Nanobody swaps against a Cerasibacillus DUF2922 protein

The target is a DUF2922 domain-containing protein from Cerasibacillus: MKNLELKFKNVDGKIVTLSLEEPIEPIDPAEVNQVMEDIIAADAFTSKGGGLVEKYSAQITERYVQQIELT

The starting binder is a nanobody of 114 residues: QVQLQESGGGLVQAGGSLRLSCAASGSSSIIKNMGWYRQAPGKQREFVAISVHSLLNYAGSVKGRFTISRDNAKNTVYLQMNSLEPEDTAVYYCNVVLNGVHYWGQGTQVTVSA

The target site comprises helix residues E31, Q34, V35, D38, I39, A41 and A42, strand residues L6, L18 and L20, and loop residues E22, P23, I24, A44 and F45. Numbering runs sequentially along each chain rather than by an antibody scheme, and residues below are the binder's unless marked as the target's. All structures and effects on binding here are computed, not measured in a laboratory.

The model cannot place the starting nanobody reliably. Does N33->S make it stick better?

Yes, predicted binding improves greatly, and this becomes the running best. A definite pose appears, with S33 in CDR1 just grazing target D38. Since serine makes so little contact, the benefit may come from removing a larger side chain from a tight spot.

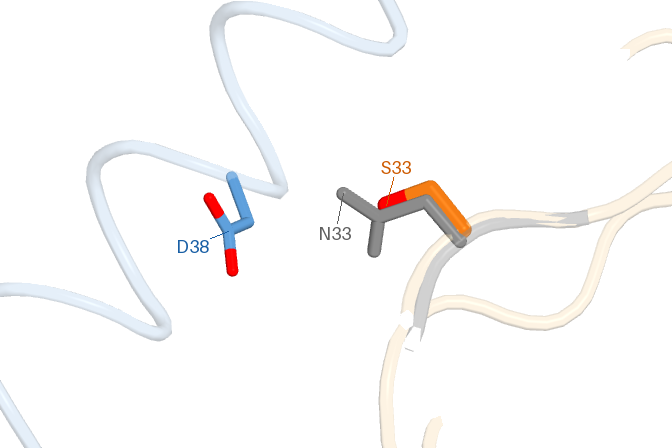
N33->S beside target D38, with the old side chain gray, the new one orange and target residues blue. Dashes in these pictures mark polar contacts in a single prediction; the text follows the consensus of the predictions, so the two can differ.

Is K32->Y/L55->I a gain, a loss or neutral for binding?

A predicted gain, and both swaps are kept. K32 only brushes target D38, whereas Y32 lies against target E31, Q34 and V35 and hydrogen-bonds to that glutamate. In CDR2, position 55 trades target L20 and I39 for L6 and L18, retaining target F45, while H53 lets go of target D38. A broad ring plausibly suits the helix surface, but neither swap can take sole credit.

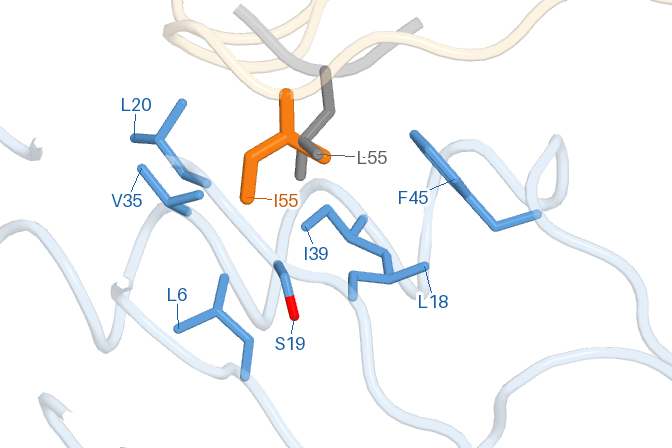
L55->I among target L6, L18, L20, I39 and F45.

How would you characterise the impact of V52->Y on the bound state?

The modelled complex is greatly destabilised, so valine stays. V52 in CDR2 nestles against target I39 and F45, and with tyrosine no reliable pose emerges. The ring is probably too large for this hydrophobic space.

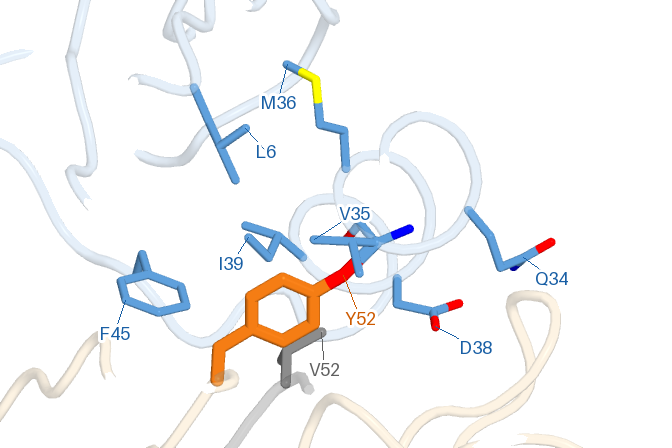
V52->Y near target V35, D38, I39 and F45.

Does S54->W/N57->I leave affinity intact?

No, predicted affinity drops sharply, and the pair is discarded. Beforehand, S54 touches target L20, while N57 rests on target F45 and hydrogen-bonds to the target A44 backbone, which an isoleucine side chain cannot do. The pose shifts, putting W54 on target I24, E31 and V35, and I57 on target L18, I39 and F45. Y32 loses target E31 and Q34, so the added hydrophobic surface seems poor compensation.

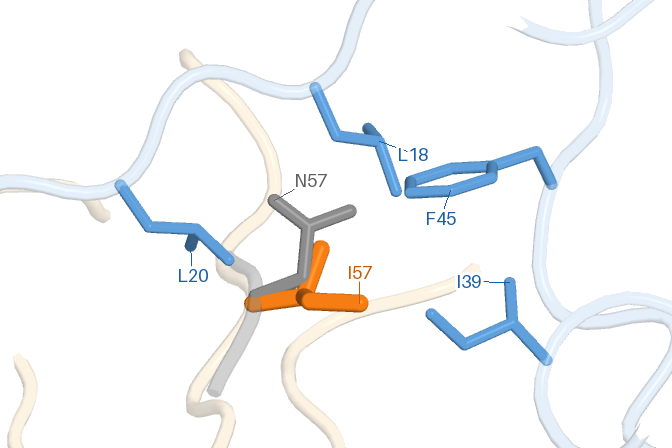
N57->I near target L18, L20, I39 and F45, with the old binder overlaid on the new pose.

What is the likely consequence of S29->G/S54->E for target engagement?

Probably little change, and the running best stands. Position 29 in CDR1 has no lasting target contact as either residue, and glutamate at 54 leans on target L20 as serine does.

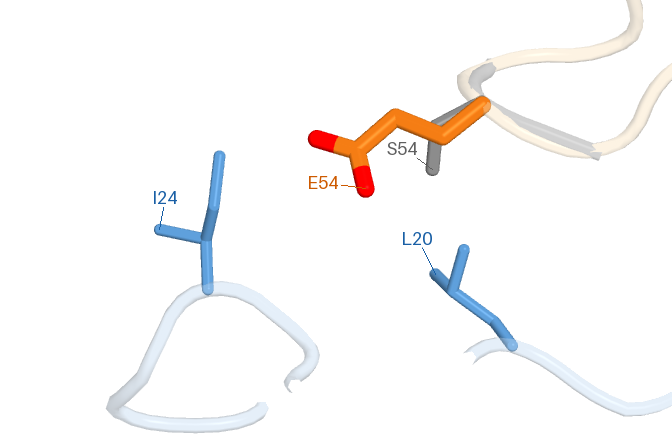
S54->E beside target L20 and I24.

What would you expect Y32->N/H102->V to do to binding strength?

It is predicted to weaken it greatly, and neither swap is kept. N32 gives up tyrosine's hold on target E31, Q34 and V35 and merely skims target D38. In CDR3, H102 hydrogen-bonds to the target A41 backbone and touches target A42, whereas V102 finds no steady partner. I55 also loses target L6 and L18. Either swap could be responsible.

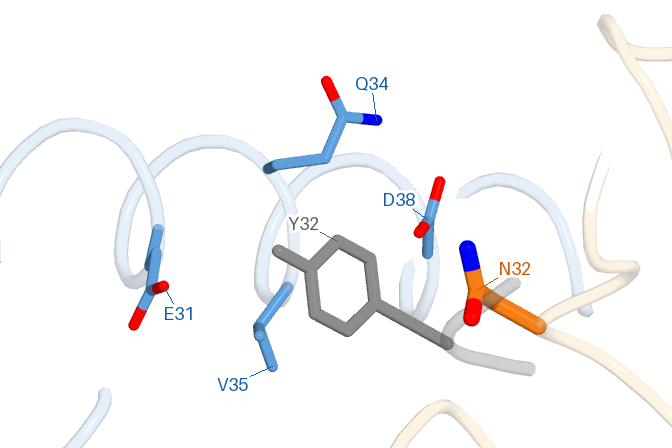
Y32->N near target E31, Q34, V35 and D38.

Does I55->N help the binder stick?

No, predicted binding is far worse, so isoleucine stays. Of target L6, L18 and F45, asparagine retains only L18, adding a hydrogen bond to the target S19 backbone. Other contacts rearrange: Y37 gains a bond to the target A42 backbone, for instance, while V97 leaves target A41. New polar bonds apparently cannot replace hydrophobic packing here.

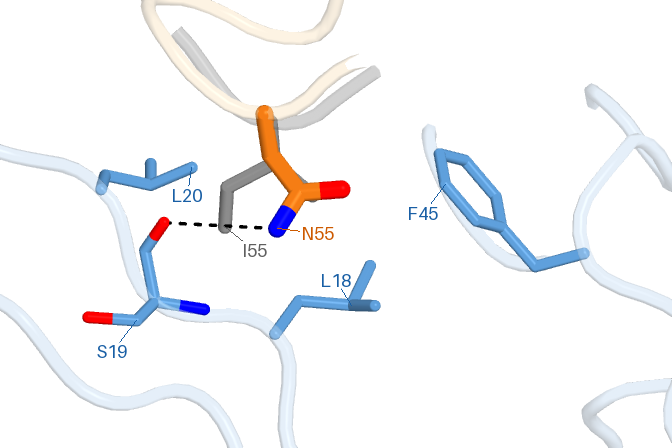
I55->N near target L18, S19, L20 and F45, with the old binder overlaid on the new pose.

Would you call Y32->K/L56->F a gain, a loss or neutral?

A predicted loss, and the pair is dropped. Lysine again only grazes target D38, H53 regains its bond to that residue, and I55 moves from target L6 and L18 to L20. Position 56 in CDR2 hardly reaches target F45 either way, which makes the missing tyrosine the likelier, though unproven, cause.

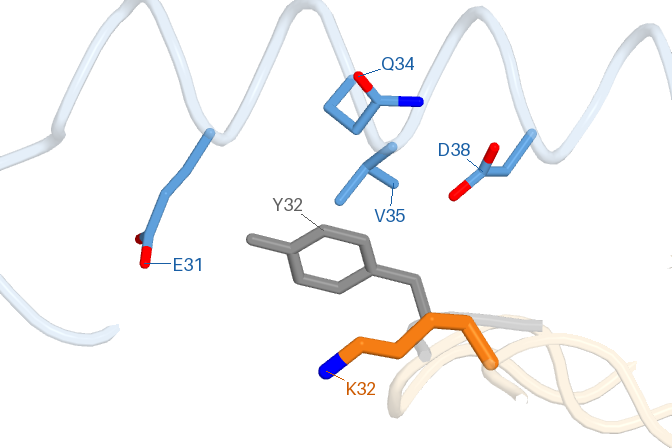
Y32->K near target E31, Q34, V35 and D38.

How does S29->G/H53->G/S54->E affect the bound state?

The modelled complex is stabilised, and all three swaps join the running best. H53 in CDR2 presses on target V35, which G53 scarcely reaches, and position 29 remains out of contact. E54 keeps target L20 and now also meets target I24, hydrogen-bonding to its backbone. I55 exchanges target L18 for L20 and I39, while Y32 loses its bond to target E31. The other two swaps are neutral together in round five, so H53->G makes the difference in this setting, perhaps by letting the loop settle closer.

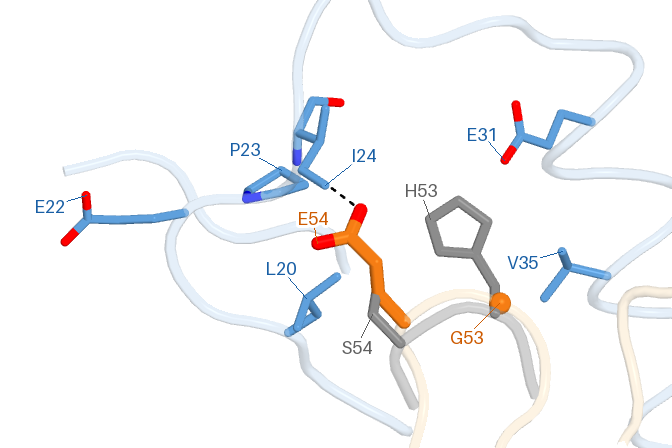
H53->G/S54->E near target L20, I24, E31 and V35.

Is affinity preserved after E54->T/I55->H?

No, predicted affinity falls steeply, and both swaps are rejected. E54 holds target L20 and I24, and I55 sits among target L6, L20, I39 and F45, but the variant cannot be placed with confidence. A polar ring may suit that cluster poorly, and threonine may be too short for glutamate's hydrogen bond.

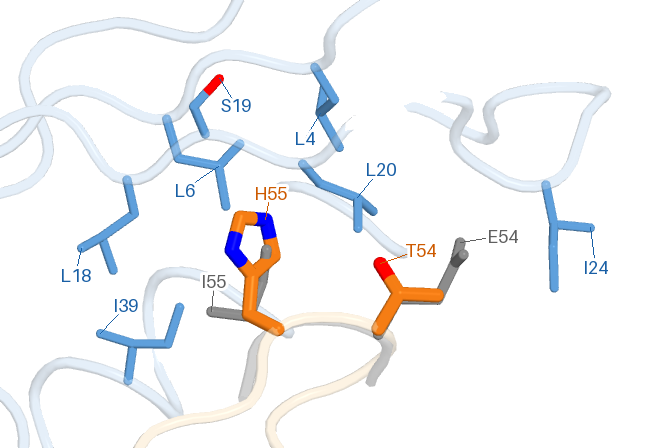
E54->T/I55->H overlaid on the earlier pose, near target L6, L20, I24 and I39.

What do you predict for target engagement with S33->I/I55->R/L56->A?

Probably much weaker engagement, with no dependable pose, so the running best stands. Arginine brings charge to the hydrophobic seat of I55, and isoleucine adds bulk where S33 skims target D38 and A42. Either may matter more than losing the faint touch of L56 on target F45.

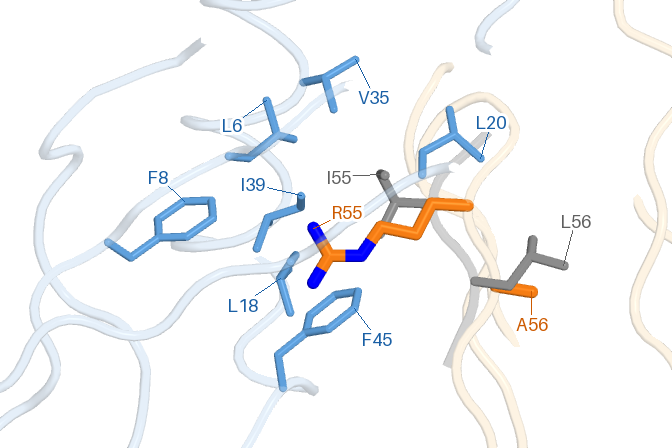
I55->R/L56->A overlaid on the earlier pose, near target L6, L20, I39 and F45.

What, if anything, should H102->R do to binding strength?

Probably weaken it, so histidine stays. Arginine keeps the bond to the target A41 backbone and the packing against target A42, and even adds a bond to the latter's backbone. These contacts do not explain the decline.

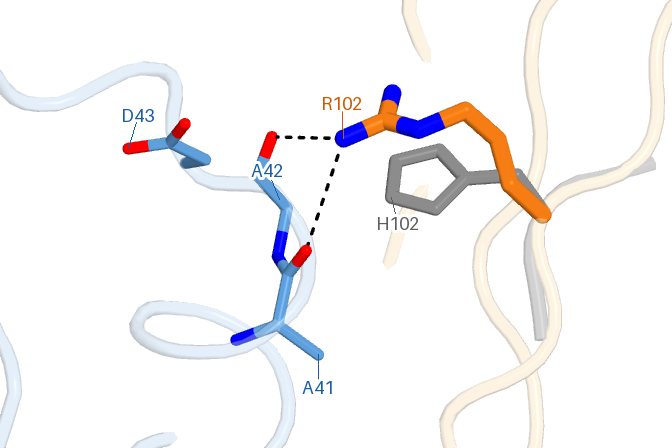
H102->R beside target A41, A42 and D43.

Does the binder stick better with H102->Y?

No, predicted binding is much worse, and the swap is set aside. The model finds no convincing pose. Tyrosine's longer side chain may be unable to reproduce histidine's fit against target A41 and A42.

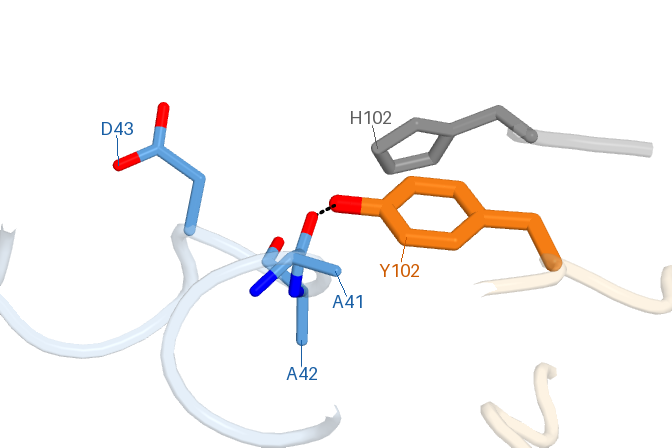
H102->Y beside target A41, A42 and D43.

Gain, loss or neutral: which describes Y32->R/I50->L/I55->L?

A large predicted loss, and nothing carries forward. R32 forms a salt bridge with target E31 and keeps target Q34, but lacks tyrosine's contact with target V35. In CDR2, L50 retains target F45 but loses A44, while L55 retains target L6 and L20 but loses I39 and F45. Thinner packing at three positions seems to outweigh the charge pair.

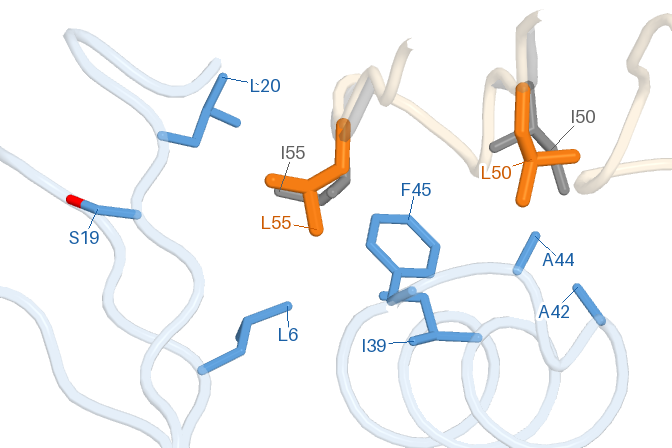
I50->L/I55->L among target L6, L20, I39, A44 and F45.

What happens to the bound state with Y32->R/L56->S/N57->W?

It is strongly destabilised in the prediction, with no trustworthy pose, and the swaps are dropped. They remove the tyrosine on the target helix, the light touch of L56 on target F45, and the N57 side chain that bonds to target A44. Tryptophan may also crowd the site, but the effects cannot be separated.

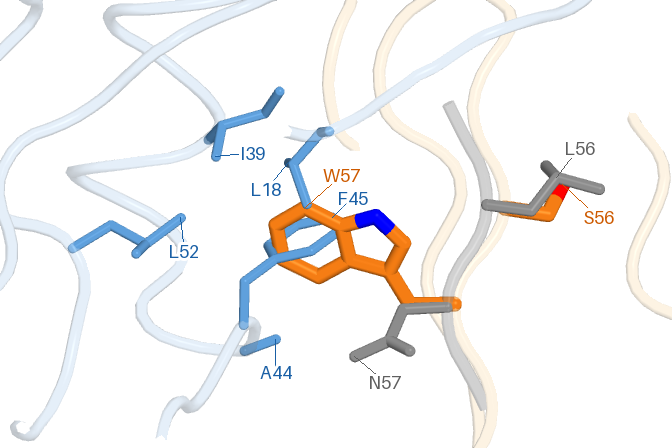
L56->S/N57->W overlaid on the earlier pose, near target L18, I39, A44 and F45.

Does Y32->W/S33->N leave affinity as it is?

No, computed affinity drops sharply, and the running best stays. The pose shifts, with W32 keeping target V35 but leaving target E31 and Q34 for L4 and L20. N33 grazes target D38 but no longer A42. Despite some new contacts elsewhere, V52 loses target V35 and D38, and E54 loses target L20. Round one casts suspicion on asparagine, though the larger ring may contribute.

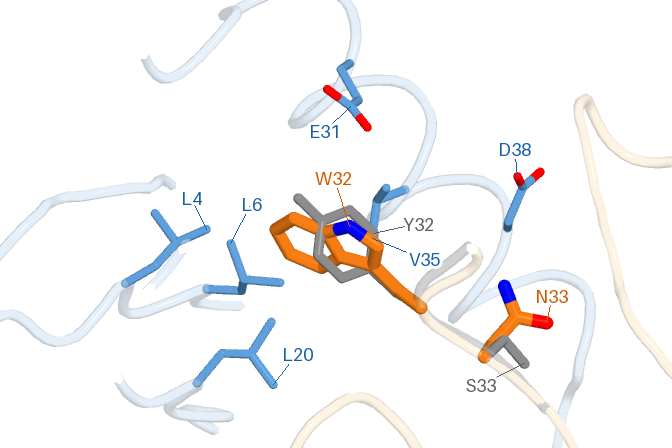
Y32->W/S33->N near target L4, L20, E31, V35 and D38, with the old binder overlaid on the new pose.

How is target engagement likely to respond to S33->R?

It probably becomes far weaker, so serine stays. S33 lies just within reach of target D38 and A42, and with arginine no clear pose forms. Although the nearby aspartate offers an opposite charge, limited room would explain why every larger residue tried here fares badly.

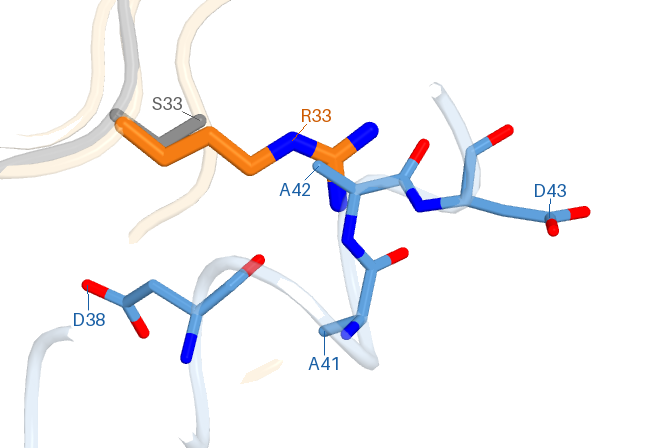
S33->R overlaid on the earlier pose, near target D38, A41, A42 and D43.

What effect on binding strength would you expect from I50->F/V97->M?

Probably a severe weakening, and neither swap is adopted. I50 fits against target A44 and F45, and V97 in CDR3 against target A41 and A42. The variant has no reliable placement, suggesting that at least one larger side chain holds the surfaces apart.

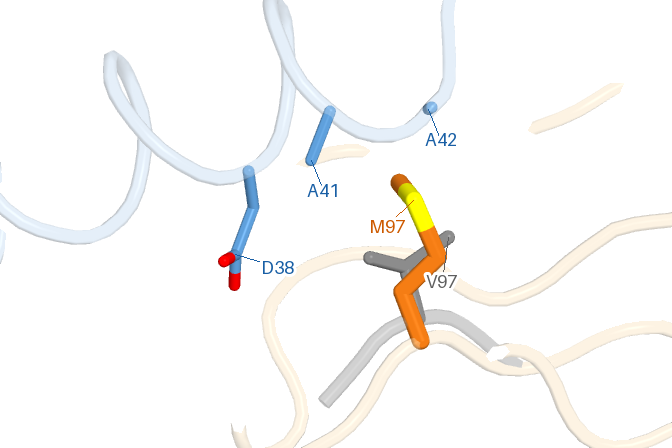
V97->M overlaid on the earlier pose, near target D38, A41 and A42.

Does I55->V make the binder stick more tightly?

No, predicted binding is far worse, and isoleucine remains. Valine is only one carbon smaller, yet the model no longer settles on a pose. That carbon may be needed to span target L6, L20, I39 and F45.

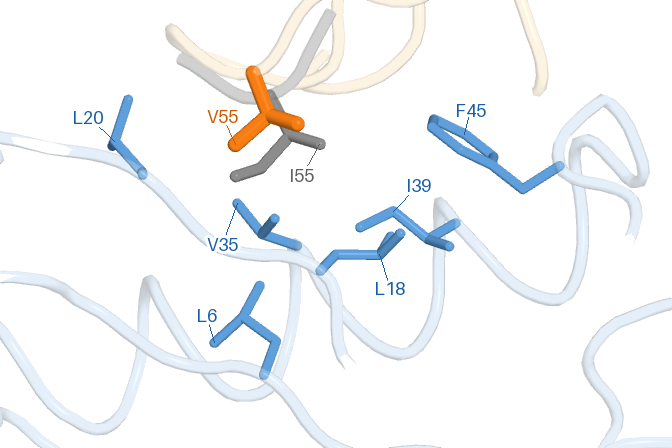
I55->V overlaid on the earlier pose, among target L6, L20, I39 and F45.

The best design overall comes from round nine, carries S29->G/K32->Y/N33->S/H53->G/S54->E/L55->I, and is predicted to bind far better than the start: QVQLQESGGGLVQAGGSLRLSCAASGSSGIIYSMGWYRQAPGKQREFVAISVGEILNYAGSVKGRFTISRDNAKNTVYLQMNSLEPEDTAVYYCNVVLNGVHYWGQGTQVTVSA

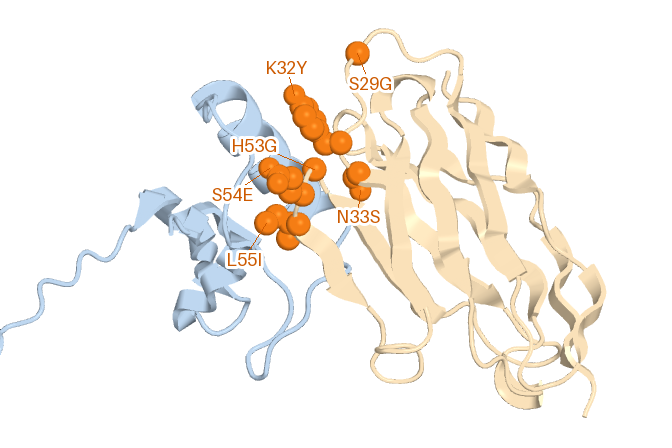
The whole final complex, with the target pale blue, the binder pale orange and side chains that differ from the start as orange spheres.

Against this target, the predictions favor a closely fitted hydrophobic centre in CDR2. I55 spans target L6, L20, I39 and F45, V52 meets target V35, D38, I39 and F45, and I50 covers target A44 and F45, with framework F47 also on target A44. Around this centre they favor tyrosine at 32 along the target helix, a compact V97 on target A41 and A42, and polar side chains that reach the backbone: E54 to target I24, N57 to target A44 and H102 to target A41. Small residues matter despite making little contact, with serine preferred at 33 and glycine at 53 alongside E54.

The predictions argue against bulk at 33 or 52, a shorter or polar residue at 55, and arginine or tyrosine at 102. Replacing I50, N57, V97 or Y32 also looks unfavorable, though that evidence comes only from combined swaps. An extra hydrogen bond or salt bridge is no assurance of better predicted binding, especially when hydrophobic packing is lost along the way.